Client: The target is a type II toxin-antitoxin system HicB family antitoxin from bacteria: MKVLAFTAIFRKEGKEYSAFCPEFEVASCGSSIEEAQKNLTEAVHLYLESAKDLGILPDIMEEAGFEENKSVTASERYVAQITTQITGV

The starting nanobody is: QVQLVESGGGLVQAGGSLRLSCAASGSIDYSAMFGWYRQAPGKQRELVAAITYLARALYADSVKGRFTISRDNAKNTVYLQMNSLKPGDTAVYYCNLKRIEESGIEGYWGQGTQVTVSS

Predicted starting complex, target first:
Amino acid sequence: MKVLAFTAIFRKEGKEYSAFCPEFEVASCGSSIEEAQKNLTEAVHLYLESAKDLGILPDIMEEAGFEENKSVTASERYVAQITTQITGV
Amino acid sequence: QVQLVESGGGLVQAGGSLRLSCAASGSIDYSAMFGWYRQAPGKQRELVAAITYLARALYADSVKGRFTISRDNAKNTVYLQMNSLKPGDTAVYYCNLKRIEESGIEGYWGQGTQVTVSS
């Protein structure tokens, strides 16, 4: 059994939290970060199961940058904060 | 228990269009996956399109560019817009909802709606 590691980015949106997985472009939400994380995890799971049912899971994994030869499958992702100047703010 | 009610099937000439609807009862599940499956006589039921709560969609290669899955979360309803229909699209179309429960992945099915594409 392989463990899949993917990225979750959270944003507070009013009284809720959104969660986004950039590797698969799947999103979910919840009333807390914990709930949003749980919902995103389940949504990604079902998304990948549907990709498997369609016979396209290998393509989806490759496009998301996952390596197939490891006991833990993780994408190569690099996150940084960068700056720009904005006129009028 | 979730109930799914499909509508919108019928007879259409090749090249035509149909829009299927699937209304789901019960509360909205933010992690669930809706899908449209189809089954032609003598064939296995196959997934055609699926969509997450926040509208991330997947399509079978055979329908890409012709079919569009969408949803209206306020109505808890999922749609399948089928354009450029071919005789090979003839099948019973089933709405499906999957979600993760303690026992694993649970699937819920509608009764199906017939789509017949004449040549």

Consultant: Every structure and binding effect we discuss is computed, not measured.

Client: The first trial makes binder changes L58V, R99Y and I105E, numbered sequentially along the chain. L58 touches target Y47, S50 and A51, R99 grazes target L46, and I105 meets target L46 and E49. Is this variant worth pursuing?

Consultant: No, predicted binding is far worse. V58 shifts to target Y47, L54 and I56, while Y99 still only grazes. E105 loses target E49, possibly through repulsion between the acids.

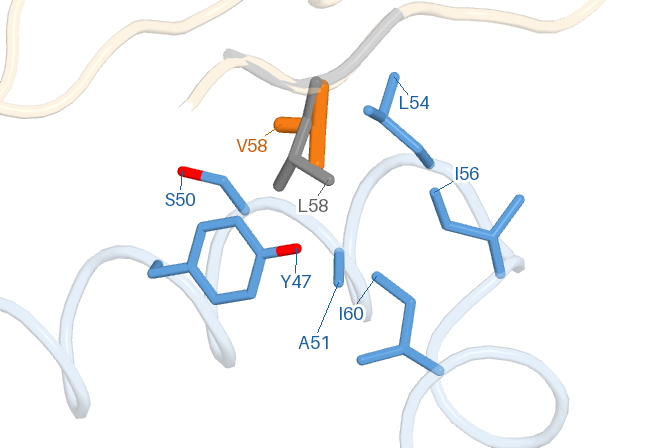
L58V beside target Y47, S50, A51 and L54, with the old side chain gray, the new orange and the target blue. These views use one predicted model apiece and draw its polar contacts as dashes; the text follows the consensus of the predictions, so the two can differ.

Client: Next come Y53R, L58S and I105V. Binder Y53, in CDR2, brushes target C29, while L58 and I105 lean on the target helix. Is binding stronger or weaker?

Consultant: Much weaker, by prediction. R53 has no stable partner, S58 hardly reaches the helix, and V105 keeps only target L46. Shortening two hydrophobic side chains probably sacrifices useful packing.

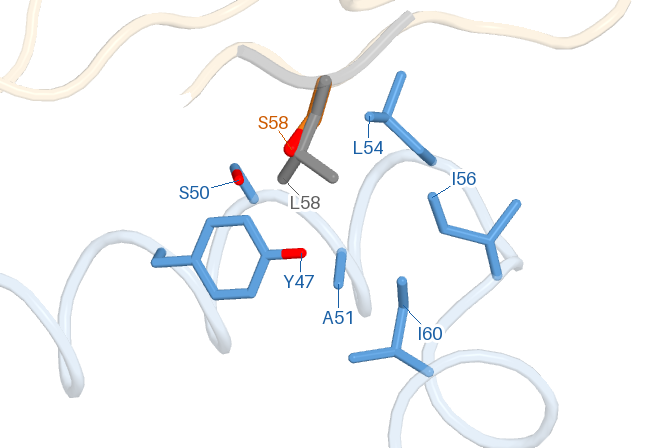
L58S beside target Y47, S50, A51 and L54.

Client: Take L54F and R56K in CDR2. Binder L54 touches target A27 and S28. R56 contacts target V26, forms a salt bridge with E25, and hydrogen-bonds to Y47 and the F24 backbone. Which way does affinity move?

Consultant: Sharply downward in the model. F54 meets target F20 and A27. K56 touches target E25 and Y47 without arginine's polar bonds, and binder S31 loses its hydrogen bond to target E42. Those losses may explain the drop.

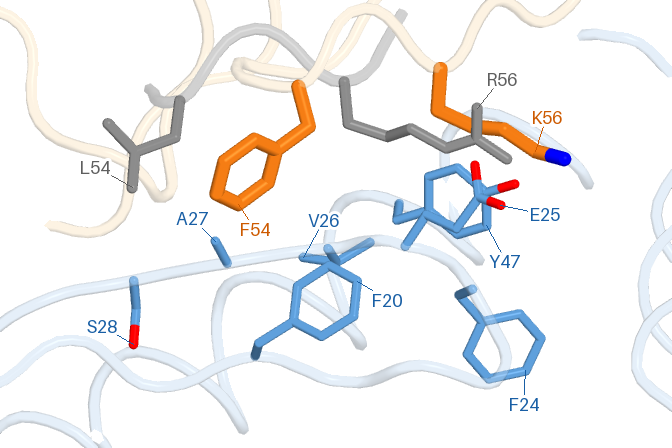
L54F and R56K near target F20, E25, A27 and Y47.

Client: Now L54F and R56K come with A57T, whose original alanine has no steady target contact. Is that worth pursuing?

Consultant: Yes, it is predicted to bind better and becomes the parent, the design we build on. F54 covers target A27, S28 and C29, and K56 keeps the salt bridge to target E25. Only A57T separates this from the previous trial, yet T57 merely grazes target Y47. It may help indirectly by positioning the loop.

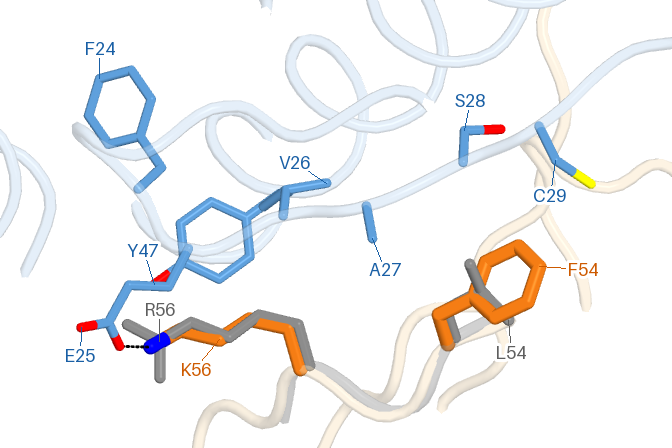
L54F and R56K near target E25, A27, S28, C29 and Y47.

Client: Consider Y30F and S31R in CDR1. Y30 touches target C29. S31 touches target N39 and A43 and hydrogen-bonds to E42. Stronger or weaker?

Consultant: Far weaker than the parent, as modelled. F30 adds target N39, and R31 forms a salt bridge with target E42. However, R31 also approaches target K38, so repulsion or bulk may outweigh that pairing.

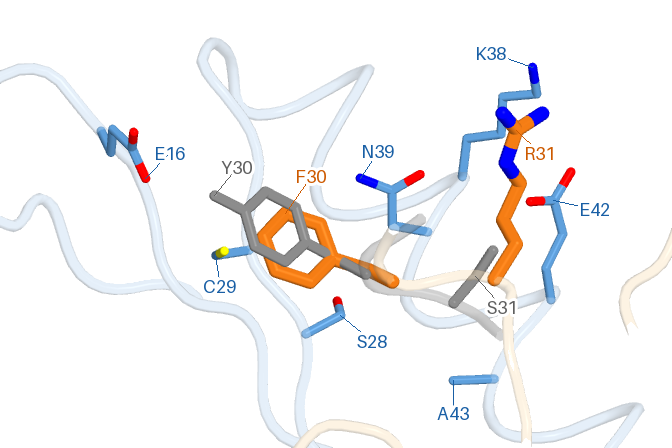
Y30F and S31R near target C29, K38, N39 and E42.

Client: With Y30V and M33I, we replace that tyrosine and a CDR1 methionine lying against target L46 and Y47. Where does affinity go?

Consultant: Upward, by prediction, making this the parent. V30 touches target C29 and N39, I33 keeps target L46, and binder framework residue Y37 gains a hydrogen bond to target D53. Compact branched side chains may seat the binder better, though neither change is isolated.

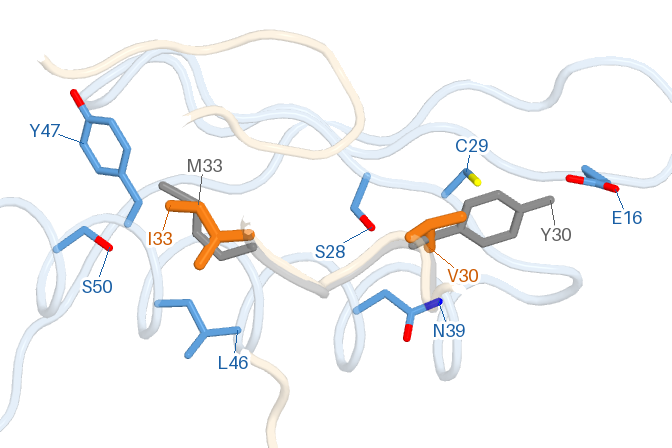
Y30V and M33I near target C29, N39, L46 and Y47.

Client: What about Y59F and K98Q? Y59 skims target L54 and I56, and K98 skims target L46. Are they worth pursuing?

Consultant: Not for binding, which is predicted to be about the same, so the parent stays. Both replacements keep those faint contacts, suggesting these side chains are peripheral.

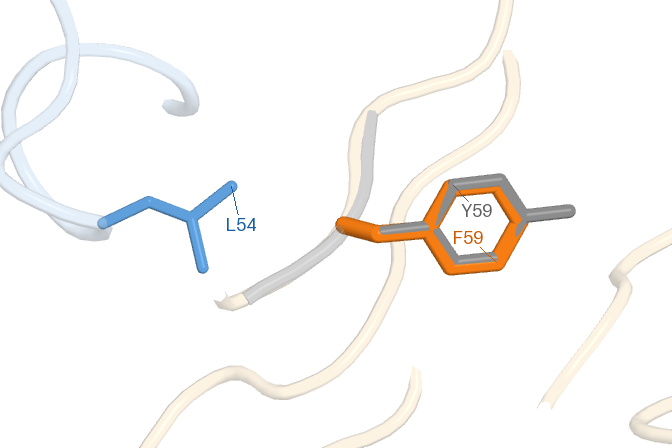
Y59F beside target L54.

Client: Next are F54V and R99K. F54 spans target A27 through C29, while R99 brushes target L46. Which word fits, stronger or weaker?

Consultant: Weaker, by a large predicted margin. V54 reaches only target A27, binder K56 loses target V26, and K99 remains marginal. Valine is probably too small to cover this strand.

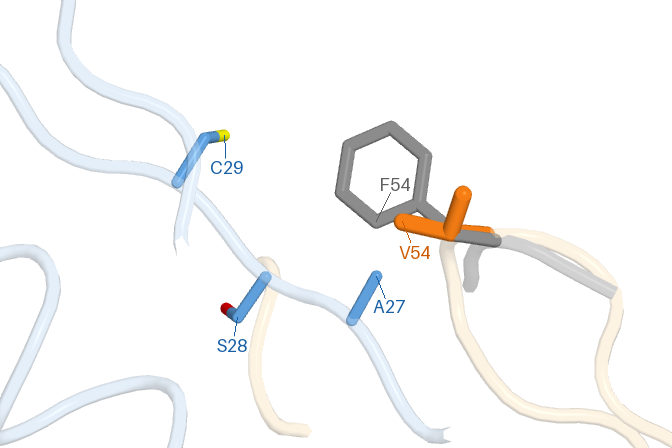
F54V beside target A27, S28 and C29.

Client: F54I and T57W replace the same phenylalanine and the threonine grazing target Y47. Which direction does affinity take?

Consultant: Downward, in the prediction. I54 holds target A27 and S28 but loses C29, and W57 gains no contact despite its size. Reduced strand coverage is again a plausible cause.

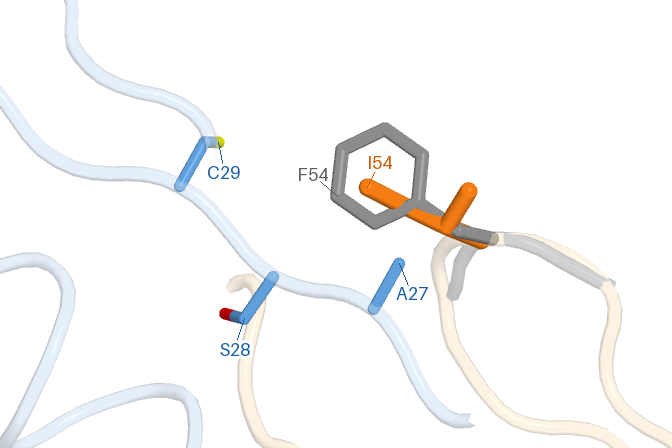
F54I beside target A27, S28 and C29.

Client: Now take D29K and F34V in CDR1, with E101I in CDR3. None of the old residues steadily touches the target. Is this worth pursuing?

Consultant: Yes, modelled binding improves, and this becomes the parent. The new residues make no steady contact either, and binder S31 loses target A43, so contacts don't explain the gain. Removing two acids and adding a lysine might suit the target's acidic surface here.

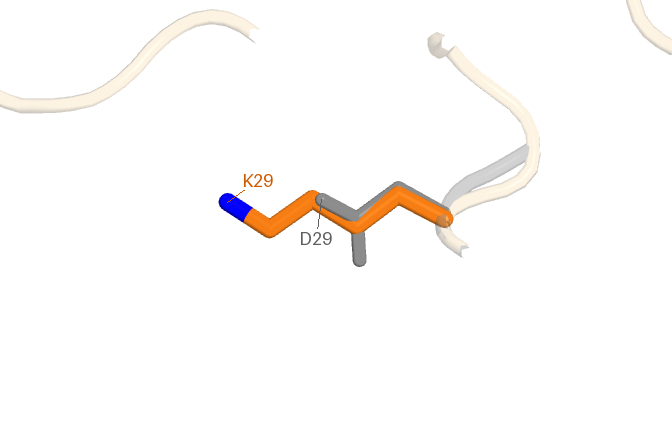
D29K, with no target residue close enough to draw.

Client: Consider I33R, T52P and K56R. I33 touches target L46, T52 touches target Y47, and K56 meets target E25, V26 and Y47. Stronger or weaker?

Consultant: Predicted binding is much weaker. R33 hydrogen-bonds to target S50, P52 hardly reaches target Y47, and R56 pairs with target E63 instead of E25. Binder F54 gains a backbone hydrogen bond to target A27 but leaves S28 and C29, and binder Y37 releases target D53. The rearrangement seems to cost more than its new bonds return.

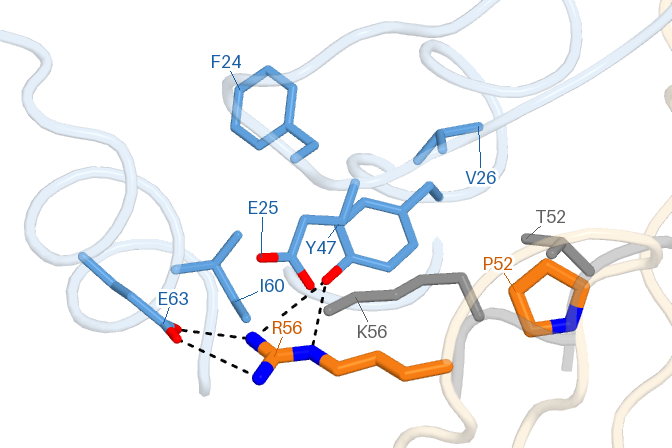
K56R and T52P near target E25, V26, Y47 and E63.

Client: Next come T57I, L58Y and Y59W. L58 nestles among target Y47, S50, A51, L54 and I60, while its neighbours make only glancing contact. Which way does affinity move?

Consultant: Steeply downward, as computed. No reliable bound arrangement emerges, so the new contacts are unknown. Larger side chains may crowd the leucine's site, but that is conjecture.

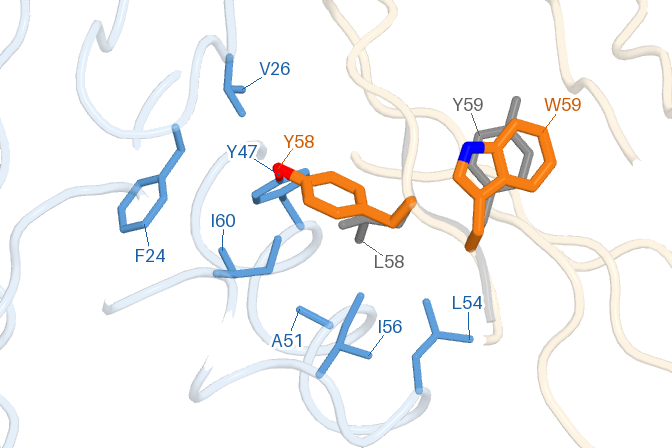
L58Y and Y59W laid onto the parent's pose, near target Y47, A51, L54 and I60.

Client: What of A32F, I33Y and F54L? A32 grazes target L46, I33 rests against it, and F54 covers the target strand. Is this one worth pursuing?

Consultant: No, it is expected to bind far worse, and its placement is too uncertain to assign contacts. Two new rings could crowd the target helix, and losing the phenylalanine may contribute.

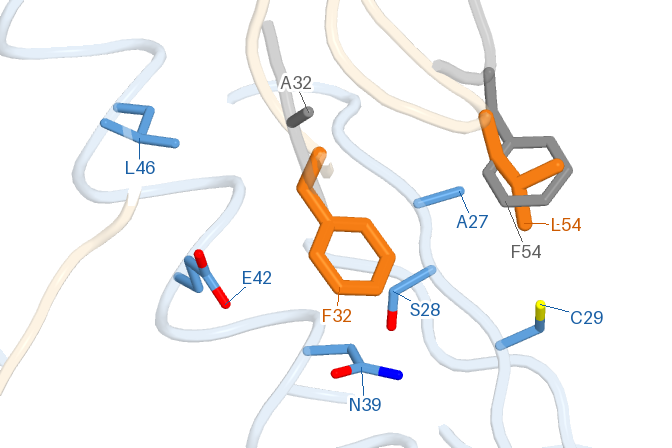
F54L and A32F with target A27, S28, C29, E42 and L46.

Client: Take S31A, F54A and I100T. S31 hydrogen-bonds to target E42, F54 lies along the strand, and I100 in CDR3 touches target E42, H45 and L46. Stronger or weaker?

Consultant: Weaker, in the model. A31 loses the hydrogen bond, and A54 keeps only target A27. T100 hydrogen-bonds to target E42 but loses H45. That new bond apparently cannot offset the losses.

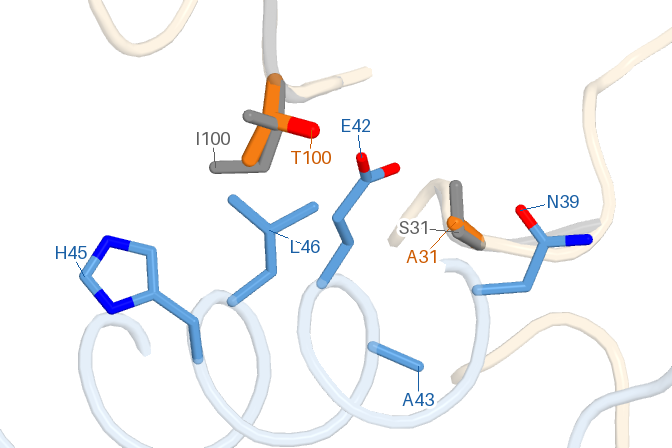
S31A and I100T near target N39, E42, H45 and L46.

Client: S31R, R99N and I100Q replace those same two partners of target E42, plus the arginine skimming target L46. Where does affinity go?

Consultant: Predicted affinity goes down. R31 forms a salt bridge with target E42, but N99 and Q100 only brush target L46. Losing isoleucine's hydrophobic packing is a likely contributor.

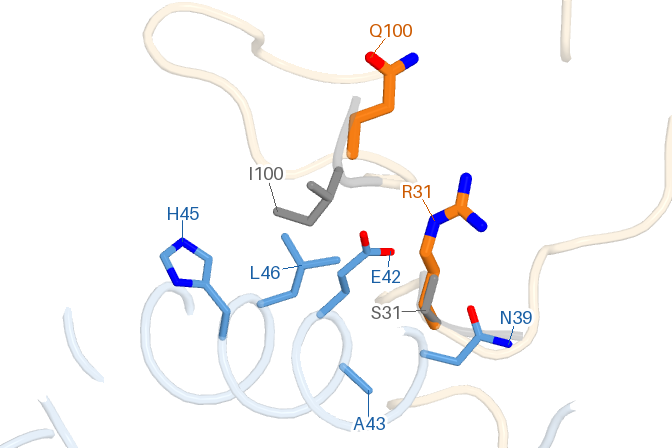
S31R and I100Q near target N39, E42, H45 and L46.

Client: Consider I33L, F54Y and Y59P. I33 touches target L46, F54 spans target A27 through C29, and Y59 skims target L54 and I56. Is the variant worth pursuing?

Consultant: No, it is predicted to bind worse. L33 adds target S50, and Y54 and P59 keep their predecessors' contacts, but binder Y37 loses its hydrogen bond to target D53. That loss or proline's backbone constraint may matter, though the cause is unclear.

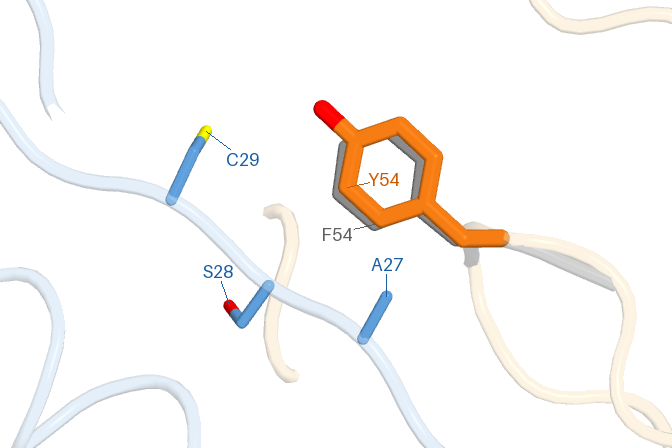
F54Y beside target A27, S28 and C29.

Client: Which design comes out best overall?

Consultant: The one carrying D29K, Y30V, M33I, F34V, L54F, R56K, A57T and E101I. It is predicted to bind far better than the start, with a confidently modelled interface.

Its sequence is: QVQLVESGGGLVQAGGSLRLSCAASGSIKVSAIVGWYRQAPGKQRELVAAITYFAKTLYADSVKGRFTISRDNAKNTVYLQMNSLKPGDTAVYYCNLKRIIESGIEGYWGQGTQVTVSS

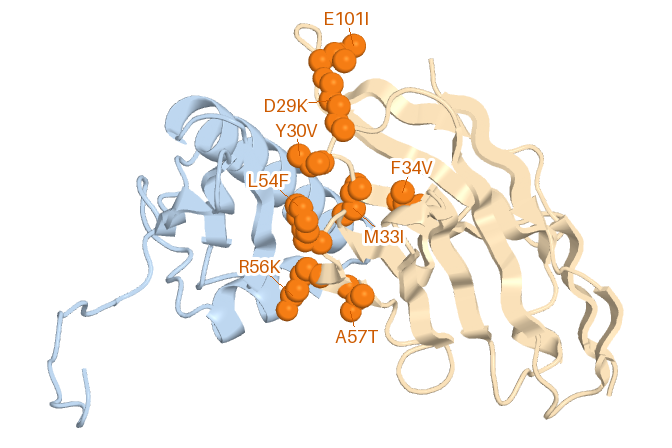
The whole final complex, target pale blue and binder pale orange, with side chains that differ from the start as orange spheres.

Client: So what does this target want from a binder?

Consultant: Along the target strand, the predictions favor phenylalanine at binder position 54 covering A27 through C29, and lysine at 56 pairing with target E25, both accompanied by threonine at 57. Against the target's helical surface, they favor aliphatic side chains at binder I33, L47, L58, I100 and I105. Compact V30 spans target C29 and N39, while binder S31 and Y37 supply hydrogen bonds to target E42 and D53. Less negative charge nearby may also help.

They disfavor variants that shrink binder 54, put arginine at 31 or 33, make 58, 100 or 105 polar, add proline to CDR2, or pile bulky rings around 33 or 58. Because those changes all come in combinations, each warning is an inference.